# Editing a nanobody against a VOC domain-containing protein

The target is a VOC domain-containing protein from Coriobacteriaceae.

Target sequence: MQLSYAHTGIPITHQLGGMRYAPPMKLWISDPTISPDGIEYLYFEEGSPAPSMMKTHTHVALSTDDLDEAAAWCDEVVLGPFEDEPLPGMKQDVLFARKDDLLIEFCCSQ

Starting nanobody, numbered sequentially: QVQLVESGGGLVQAGGSLRLSCAASGSKIRYLIMGWYRQAPGKQRELVAAINTDGDINYADSVKGRFTLSRDNAKNTVYLQMNSLKPEDTAVYYCNVLALRDYWGQGTQVTVSS

The predicted pose of the binder on its target:
Amino acid sequence: MQLSYAHTGIPITHQLGGMRYAPPMKLWISDPTISPDGIEYLYFEEGSPAPSMMKTHTHVALSTDDLDEAAAWCDEVVLGPFEDEPLPGMKQDVLFARKDDLLIEFCCSQ
Amino acid sequence: QVQLVESGGGLVQAGGSLRLSCAASGSKIRYLIMGWYRQAPGKQRELVAAINTDGDINYADSVKGRFTLSRDNAKNTVYLQMNSLKPEDTAVYYCNVLALRDYWGQGTQVTVSS
Repeated sequence: MQLSYAHTGIPITHQLGGMRYAPPMKLWISDPTISPDGIEYLYFEEGSPAPSMMKTHTHVALSTDDLDEAAAWCDEVVLGPFEDEPLPGMKQDVLFARKDDLLIEFCCSQ
Repeated sequence: QVQLVESGGGLVQAGGSLRLSCAASGSKIRYLIMGWYRQAPGKQRELVAAINTDGDINYADSVKGRFTLSRDNAKNTVYLQMNSLKPEDTAVYYCNVLALRDYWGQGTQVTVSS
């Protein structure tokens, strides 16, 4: 399994300009590639169905070539796998998992 | 890759009941946010009920008290028990994984006659 750092994500309590909206999760997401700090900010609206760990923990996002092996390296799957397309045509499979107290997002290009 | 197969739709008289099933494969639903949506002719698709990984369930106001969502992790299946059905519940019902993007199956038709 190959792992490489992608970004850090931090849940916040308010919307920022330029965020995209993910209606199923009632979630606003910033683009870490254009943030001056390189951070992905997440704002979960009231009533979001996202797991509580995603709403309360900073996460590290890692790219992987083997999503199943990445998940097995962790203690428990938190959410996933599901498909994400952060940029048009850039489809990936995503999985959030917990390793000790750390929330990790794994991304695997399709 | 998750695959979802909806079943259990049909024609029923008002006041009757139906139970919809969504059998999943390729992923464990225990780690997914699963939901039922519906779309009536000429209307926007709306969320009916969803269950998250913590087991919390949310219902649309129009179905509270009449519909019950449940999950069987061993069978990798979610169910929507629909009681006290009304003609207004007539729609195509879709099972879906609530994620950052839309993902839809073929759906199952529910028709409630007066």

All structures and binding effects described here come from computation, and none has been measured.

## Serine in place of Ile33 and of Arg101

The starting nanobody is the first reference, the design a candidate must beat. Its Ile33, in CDR1, rests against target Met25, Pro49 and Leu79, while Arg101, in CDR3, forms salt bridges with target Glu83 and Glu85. How do two small polar residues compare?

Result: Predicted binding is far weaker, with no reliable pose. Losing nonpolar packing, charge pairing or both could be responsible.

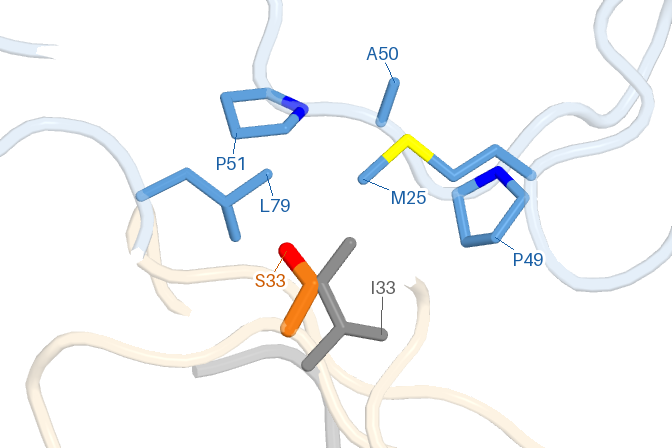
Serine (orange) in place of Ile33 (gray), with target Met25, Pro49 and Leu79 (blue). Throughout, dashed lines are the polar contacts of just the one model drawn; the text goes by what most predictions agree on, which may be fewer bonds.

## Glutamine in place of Ile33, isoleucine in place of Thr53, leucine in place of Asp54, valine in place of Asp102

Ile33 aside, these residues make only glancing contact: CDR2's Thr53 with target Pro51, Val78 and Leu79, Asp54 with target Pro51 and Ser52, and CDR3's Asp102 with target Pro24. What if these three turn nonpolar while position 33 turns polar?

Result: The modelled interface deteriorates sharply, and the binder cannot be placed with confidence. Glutamine may suit the nonpolar patch poorly, but the four effects cannot be separated.

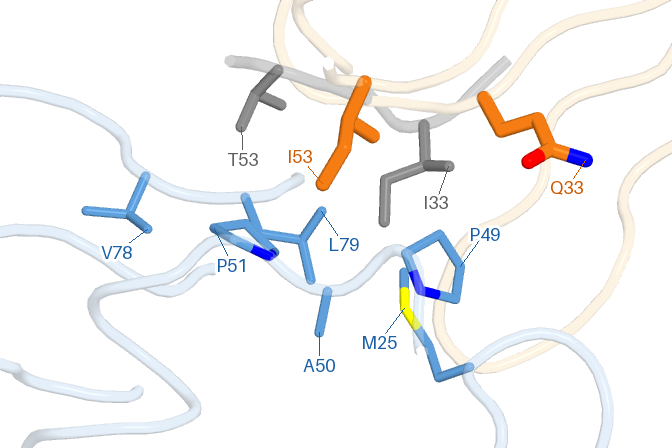
Glutamine in place of Ile33 and isoleucine in place of Thr53, with target Pro49, Pro51 and Leu79.

## Alanine in place of Asp102

Binder Asp102 only grazes target Pro24. What does removing its carboxylate do?

Result: This candidate is predicted to bind more tightly and becomes the reference. Alanine also just grazes Pro24, but binder Tyr103 gains a hydrogen bond to the backbone of target Glu83, while Ile33 loses its packing against target Met25. Shedding a negative charge may help CDR3 lie beside the target's acidic Glu83, Asp84 and Glu85.

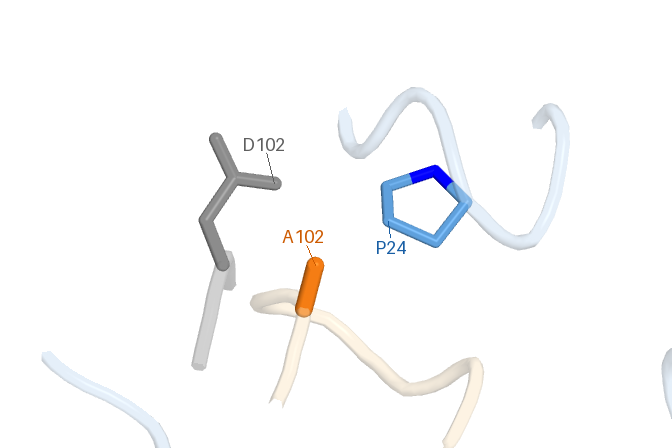
Alanine in place of Asp102, with target Pro24.

## Histidine in place of Tyr31

In CDR1, Tyr31 lies against target Val77 and shares a backbone-to-backbone hydrogen bond with target Gly80. How does a smaller ring fare?

Result: Predicted binding is about the same, so the reference keeps tyrosine. Histidine makes both contacts, suggesting that the tyrosine hydroxyl is dispensable.

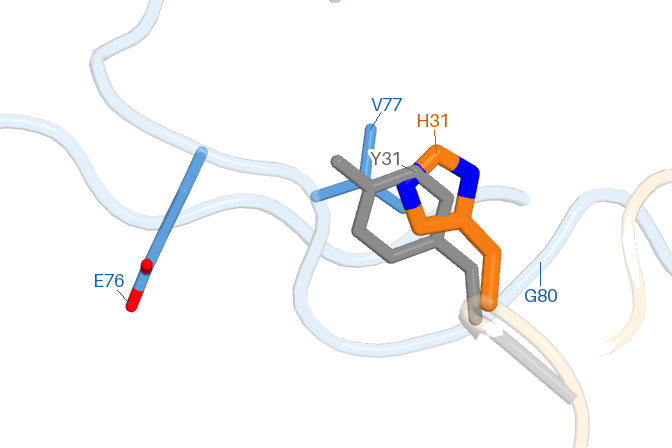
Histidine in place of Tyr31, with target Glu76, Val77 and Gly80.

## Valine in place of Tyr31, tyrosine in place of Leu32 and of Thr53, phenylalanine in place of Leu98

Tyr31 and Leu32 meet target Val77 and Gly80, Thr53 skims target Pro51, Val78 and Leu79, and CDR3's Leu98 leans on target Pro24. What follows from removing one ring and adding three?

Result: The candidate is predicted to bind far more weakly and has no dependable pose. Crowding by the new rings is plausible, as is a cost from losing the old one.

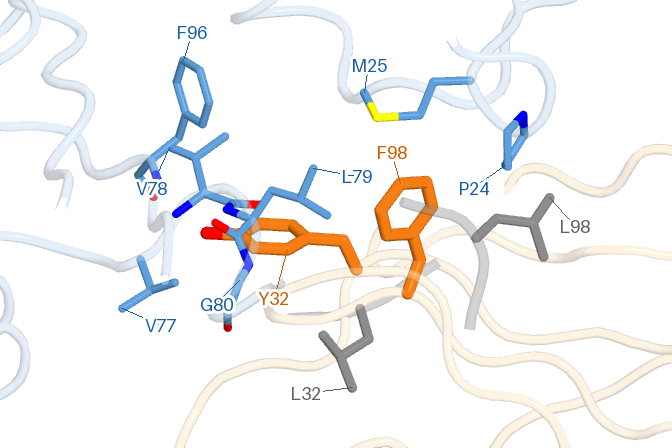
Tyrosine in place of Leu32 and phenylalanine in place of Leu98, overlaid on the reference pose, with target Pro24, Leu79 and Gly80.

## Leucine in place of Ile33

In the reference, Ile33 sits against target Pro49 and Leu79. Does moving its branch point matter?

Result: Predicted binding falls steeply, leaving no trustworthy pose. Because these isomers share size and nonpolar character, the position probably depends on isoleucine's particular shape.

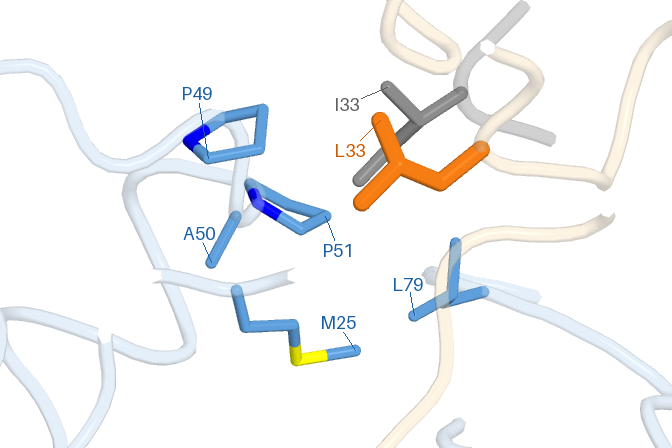
Leucine in place of Ile33, with target Pro49 and Leu79.

## Isoleucine in place of Tyr31

Tyr31 contacts target Val77 and bonds through its backbone to target Gly80. What happens with an aliphatic side chain here?

Result: The modelled interface deteriorates greatly, and its contacts become uncertain. Since histidine is tolerated, a flat ring may fit where a side chain branching close to the backbone does not.

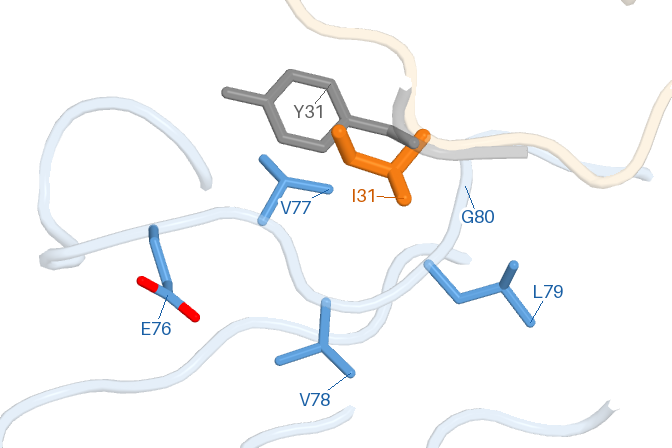
Isoleucine in place of Tyr31, with target Val77 and Gly80.

## Valine in place of Ile29, histidine in place of Tyr31, lysine in place of Leu98, phenylalanine in place of Leu100

Binder Ile29, in CDR1, has no consistent target contact. Tyr31 meets target Val77 and Gly80, Leu98 meets target Pro24, and CDR3's Leu100 nestles against target Ala22, Phe82 and Asp84. What is the combined effect?

Result: Predicted binding is stronger, and all four edits enter the reference. Val29 still has no steady contact, while His31 and Lys98 keep their predecessors' partners. Phe100 retains target Phe82 and Asp84 and trades Ala22 for Leu27 and Phe96.

Binder Ser27 gains a hydrogen bond to the backbone of target Pro81. However, Leu32 loses its packing against target Gly80, and binder Asn52 and Asp54 lose hydrogen bonds to the target backbone at Pro49 and Ser52. The larger ring at 100 may fill a hydrophobic patch better, though no candidate isolates it.

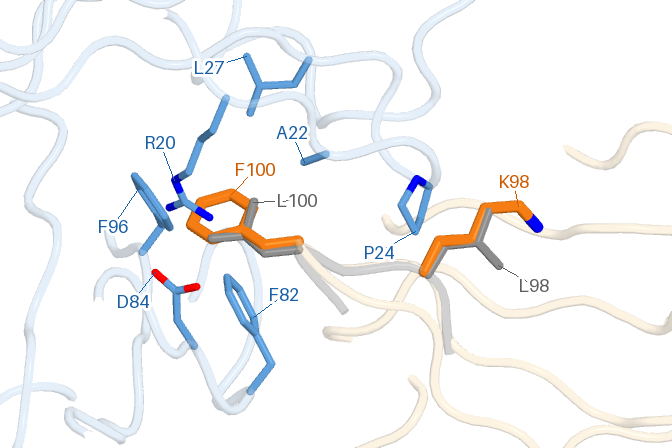
Phenylalanine in place of Leu100 and lysine in place of Leu98, with target Pro24, Leu27, Phe82 and Phe96.

## Alanine in place of Lys98, proline in place of Arg101

Lys98 lies against target Pro24, and Arg101 pairs with target Glu83 and Glu85. How does CDR3 fare with both made neutral?

Result: This candidate is predicted to bind more weakly and is set aside. Ala98 contacts target Pro24 and Met25, and Tyr103 gains target Phe82, but Pro101 only brushes the glutamates and Phe100 loses target Asp84. The missing salt bridges, or proline's constraint on the loop, may outweigh the new packing.

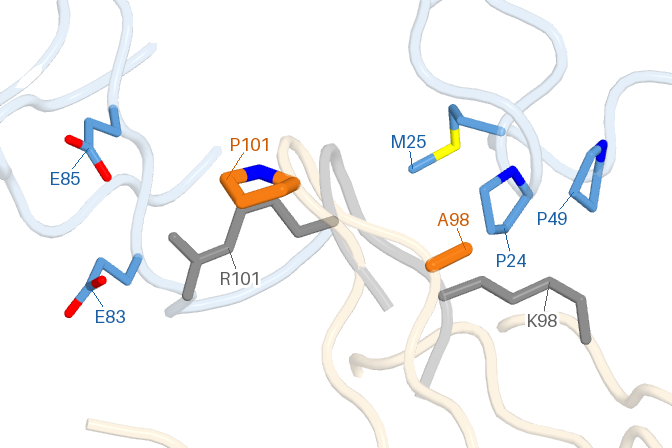
Alanine in place of Lys98 and proline in place of Arg101, with target Pro24, Met25, Glu83 and Glu85.

## Serine in place of Thr53, leucine in place of Tyr103

Thr53 lightly touches target Pro51, Val78 and Leu79, while CDR3's Tyr103 hydrogen-bonds to the backbone of target Glu83. What comes of shrinking both?

Result: The modelled interface improves, making this the reference. Leu103 has no lasting target contact, but Ser53 hydrogen-bonds to the backbone of target Val78. Binder Asn52 and Asp54 regain their bonds to target Pro49 and Ser52, and Asp54 settles against target Pro51. Dropping threonine's methyl may let CDR2 sit closer, although a contribution from Leu103 cannot be excluded.

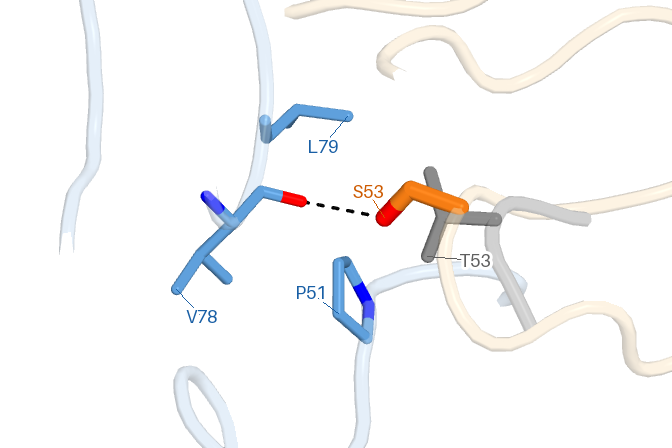
Serine in place of Thr53, with target Pro51, Val78 and Leu79.

## Tyrosine in place of His31, threonine in place of Ser53, glutamine in place of Lys98, methionine in place of Phe100

His31 meets target Val77 and Gly80, Ser53 bonds to target Val78, and Lys98 touches target Pro24. Phe100 now contacts target Met25, Leu27, Ile29, Phe82, Asp84 and Phe96. How do two reversions and two new side chains fare?

Result: Predicted binding is much weaker, although positions 31, 53 and 98 keep their contacts. Met100 reaches target Ala22 but loses Met25, Leu27 and Phe96, and binder Ser27 and Asn52 lose their hydrogen bonds to the target. The missing ring at 100 is a plausible but unisolated cause.

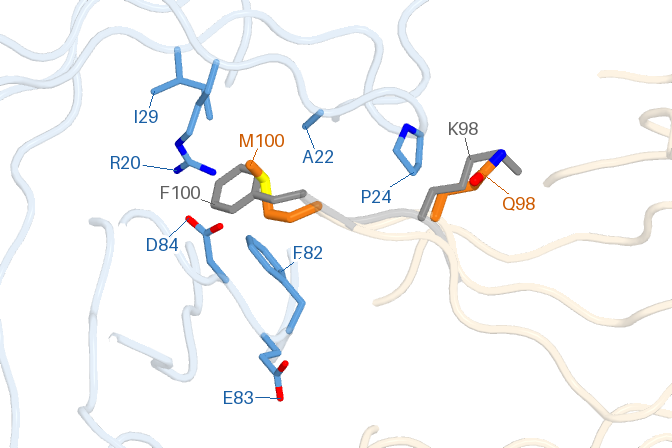
Methionine in place of Phe100 and glutamine in place of Lys98, with target Ala22, Pro24, Ile29 and Phe82.

## Phenylalanine in place of Asp54

Asp54 rests on target Pro51 and hydrogen-bonds to the backbone of target Ser52. How does an aromatic ring serve beside that proline?

Result: The candidate is predicted to bind much more weakly, without a credible pose. Phenylalanine's side chain cannot form a comparable hydrogen bond and may be too bulky.

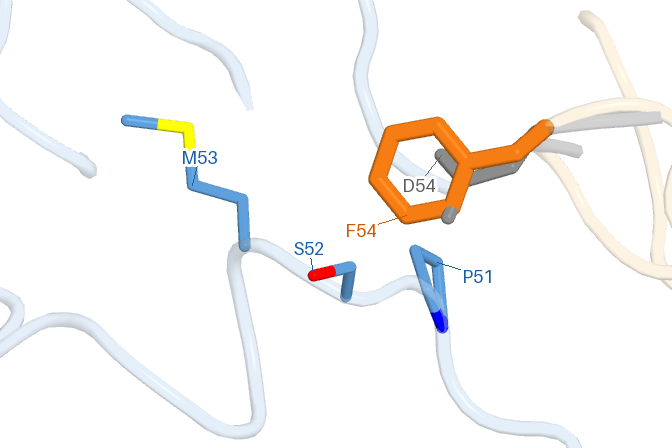
Phenylalanine in place of Asp54, overlaid on the reference pose, with target Pro51 and Ser52.

## Lysine in place of Arg101

In the current reference, Arg101 lies along target Glu85 and hydrogen-bonds to its backbone. Are the two positive residues interchangeable?

Result: The modelled interface deteriorates substantially. Lysine forms salt bridges with target Glu83 and Glu85, and Phe100 gains target Ala22, so the contacts do not readily explain the drop. Arginine's packing and its bond to the backbone may matter more than charge alone.

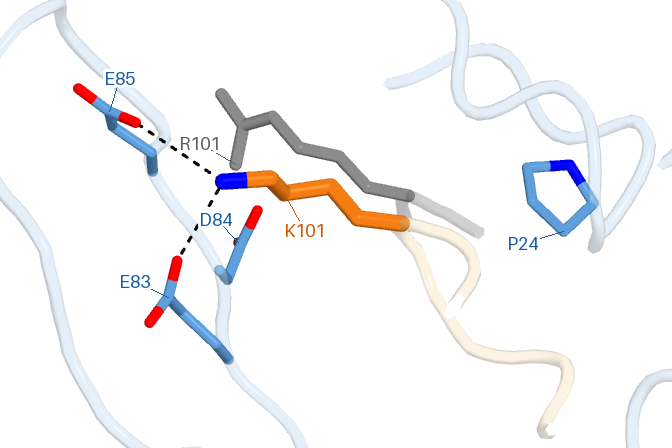
Lysine in place of Arg101, with target Glu83, Asp84 and Glu85.

## Isoleucine in place of Leu32

Leu32 now only skims target Leu79, Gly80 and Pro81. What does its isomer do?

Result: Predicted binding is far weaker, and no pose is convincing. Such light contacts do not explain this; branching nearer the backbone might distort CDR1.

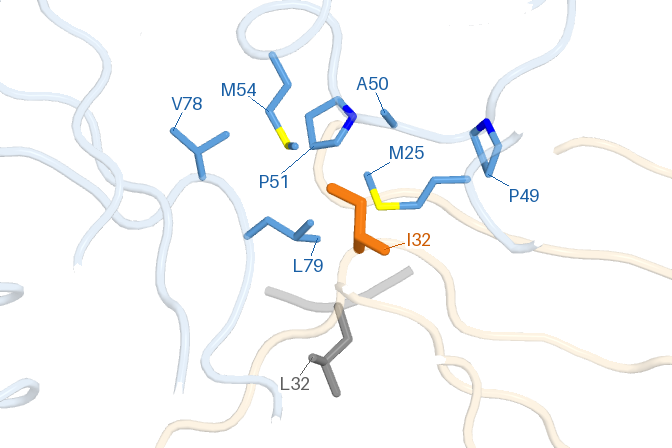
Isoleucine in place of Leu32, overlaid on the reference pose, with target Pro49, Val78 and Leu79.

## Tyrosine in place of Ile33

Ile33 still rests against target Pro49 and Leu79. How does a large aromatic residue suit this patch?

Result: The modelled interface deteriorates severely, with no reliable placement. The ring may not fit the space that isoleucine occupies.

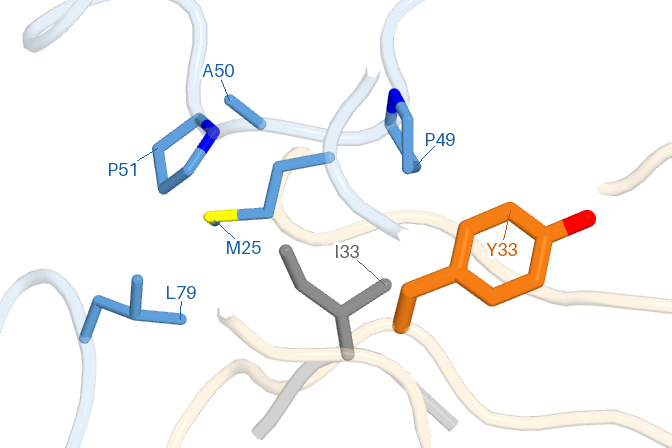
Tyrosine in place of Ile33, with target Met25, Pro49 and Leu79.

## Histidine in place of Ser27, tyrosine in place of Ile33 and of Asn52, valine in place of Ala99

CDR1's Ser27 and CDR2's Asn52 bond to the target backbone at Pro81 and Pro49, respectively. Ile33 meets target Pro49 and Leu79, and CDR3's Ala99 meets target Phe82. What happens when all four grow?

Result: Binding is predicted to be far weaker, and the pose is unresolved. Tyrosine at 33 has that effect alone, so little can be inferred about the other edits.

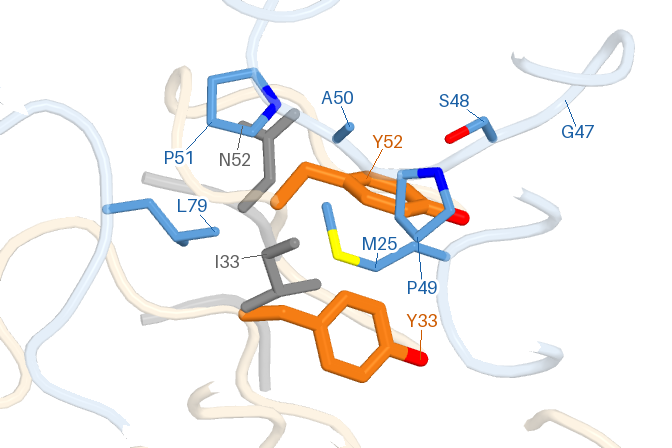
Tyrosine in place of Ile33 and of Asn52, overlaid on the reference pose, with target Pro49, Pro51 and Leu79.

## Glutamate in place of His31, tryptophan in place of Ile33

His31 engages target Val77 and Gly80, and Ile33 engages target Pro49 and Leu79. What do an acid and a double ring bring to CDR1?

Result: This candidate is predicted to bind far more weakly and cannot be positioned reliably. Tryptophan may be too large, and glutamate may be repelled by nearby target Glu76.

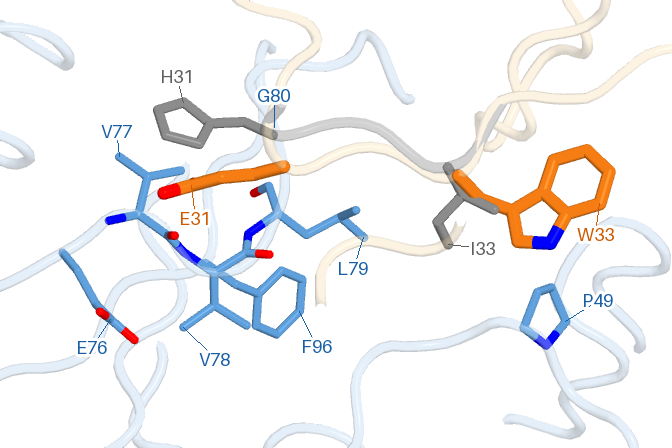
Tryptophan in place of Ile33 and glutamate in place of His31, overlaid on the reference pose, with target Pro49, Glu76, Val77 and Leu79.

## Glutamate in place of Gly26, threonine in place of Phe100

CDR1's Gly26 scarcely reaches target Pro81, whereas Phe100 spans the patch around target Leu27, Phe82 and Phe96. How do polar replacements compare?

Result: Predicted binding weakens greatly, and no dependable pose emerges. Threonine is probably too small to cover that patch, though replacing the flexible glycine could also contribute.

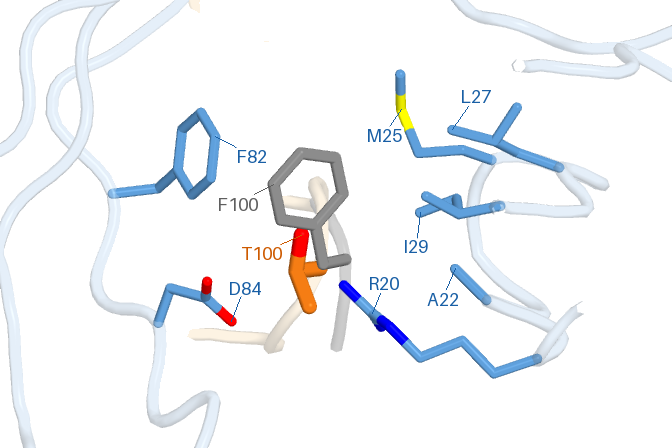
Threonine in place of Phe100, with target Met25, Leu27, Ile29 and Phe82.

## Phenylalanine in place of Leu32

Leu32 makes only faint contact with target Leu79, Gly80 and Pro81. What does a bigger side chain change?

Result: Predicted binding is much weaker, and the reference stands. Phe32 presses against target Gly80 and Pro81, but binder Ser27, Asn52 and Ser53 lose their hydrogen bonds to the target backbone. The ring seems to gain local packing by disturbing the fit of CDR1 and CDR2.

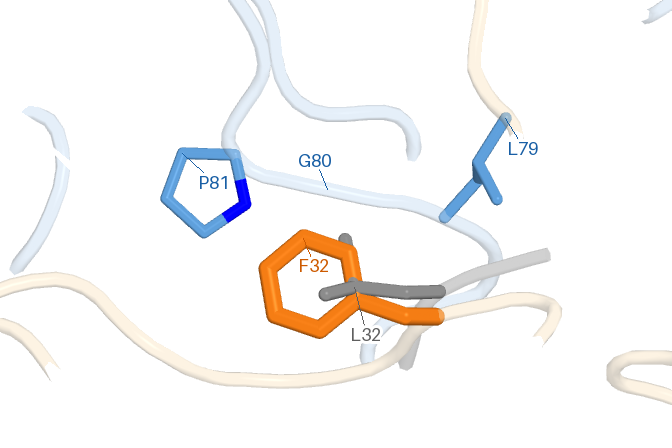
Phenylalanine in place of Leu32, with target Leu79, Gly80 and Pro81.

## What this target wants from a binder

The best design is the candidate that introduces Ser53 and Leu103, and it also carries Val29, His31, Lys98, Phe100 and Ala102. It is predicted to bind far more tightly than the starting nanobody, with a confidently modelled interface.

Its sequence: QVQLVESGGGLVQAGGSLRLSCAASGSKVRHLIMGWYRQAPGKQRELVAAINSDGDINYADSVKGRFTLSRDNAKNTVYLQMNSLKPEDTAVYYCNVKAFRALWGQGTQVTVSS

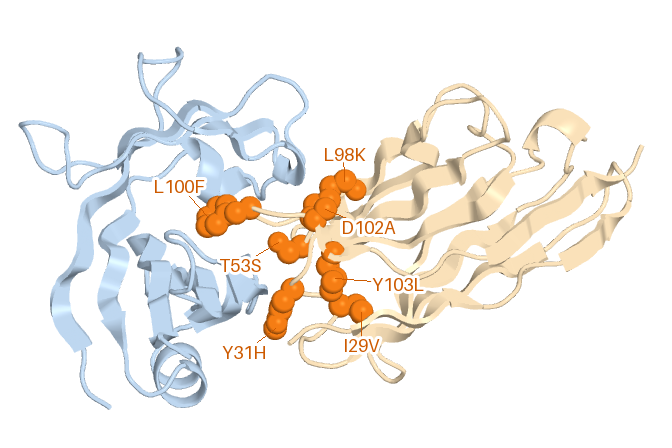
The whole final complex, with the target pale blue, the binder pale orange and side chains that differ from the start as orange spheres.

In CDR3, the predictions favor designs with phenylalanine at 100, covering target Met25, Leu27, Ile29, Phe82, Asp84 and Phe96. They prefer arginine at 101, against target Glu85, and alanine over aspartate at 102. Lys98 and Ala102 lie against target Pro24, and Ala99 against target Phe82.

In CDR1, they favor histidine or tyrosine at 31 beside target Val77, leucine at 32, and isoleucine at 33 against target Pro49 and Leu79. Small polar residues complete the interface: binder Ser27, Asn52, Ser53 and Asp54 bond to the target backbone at Pro81, Pro49, Val78 and Ser52, respectively. Framework Gln1 adds a hydrogen bond to target Glu83.

The predictions argue against aromatic bulk at binder positions 32, 33 and 54, and against gaining packing at the expense of those hydrogen bonds. Even conservative edits call for caution, since isoleucine at 32, leucine at 33 and lysine at 101 each make predicted binding far weaker.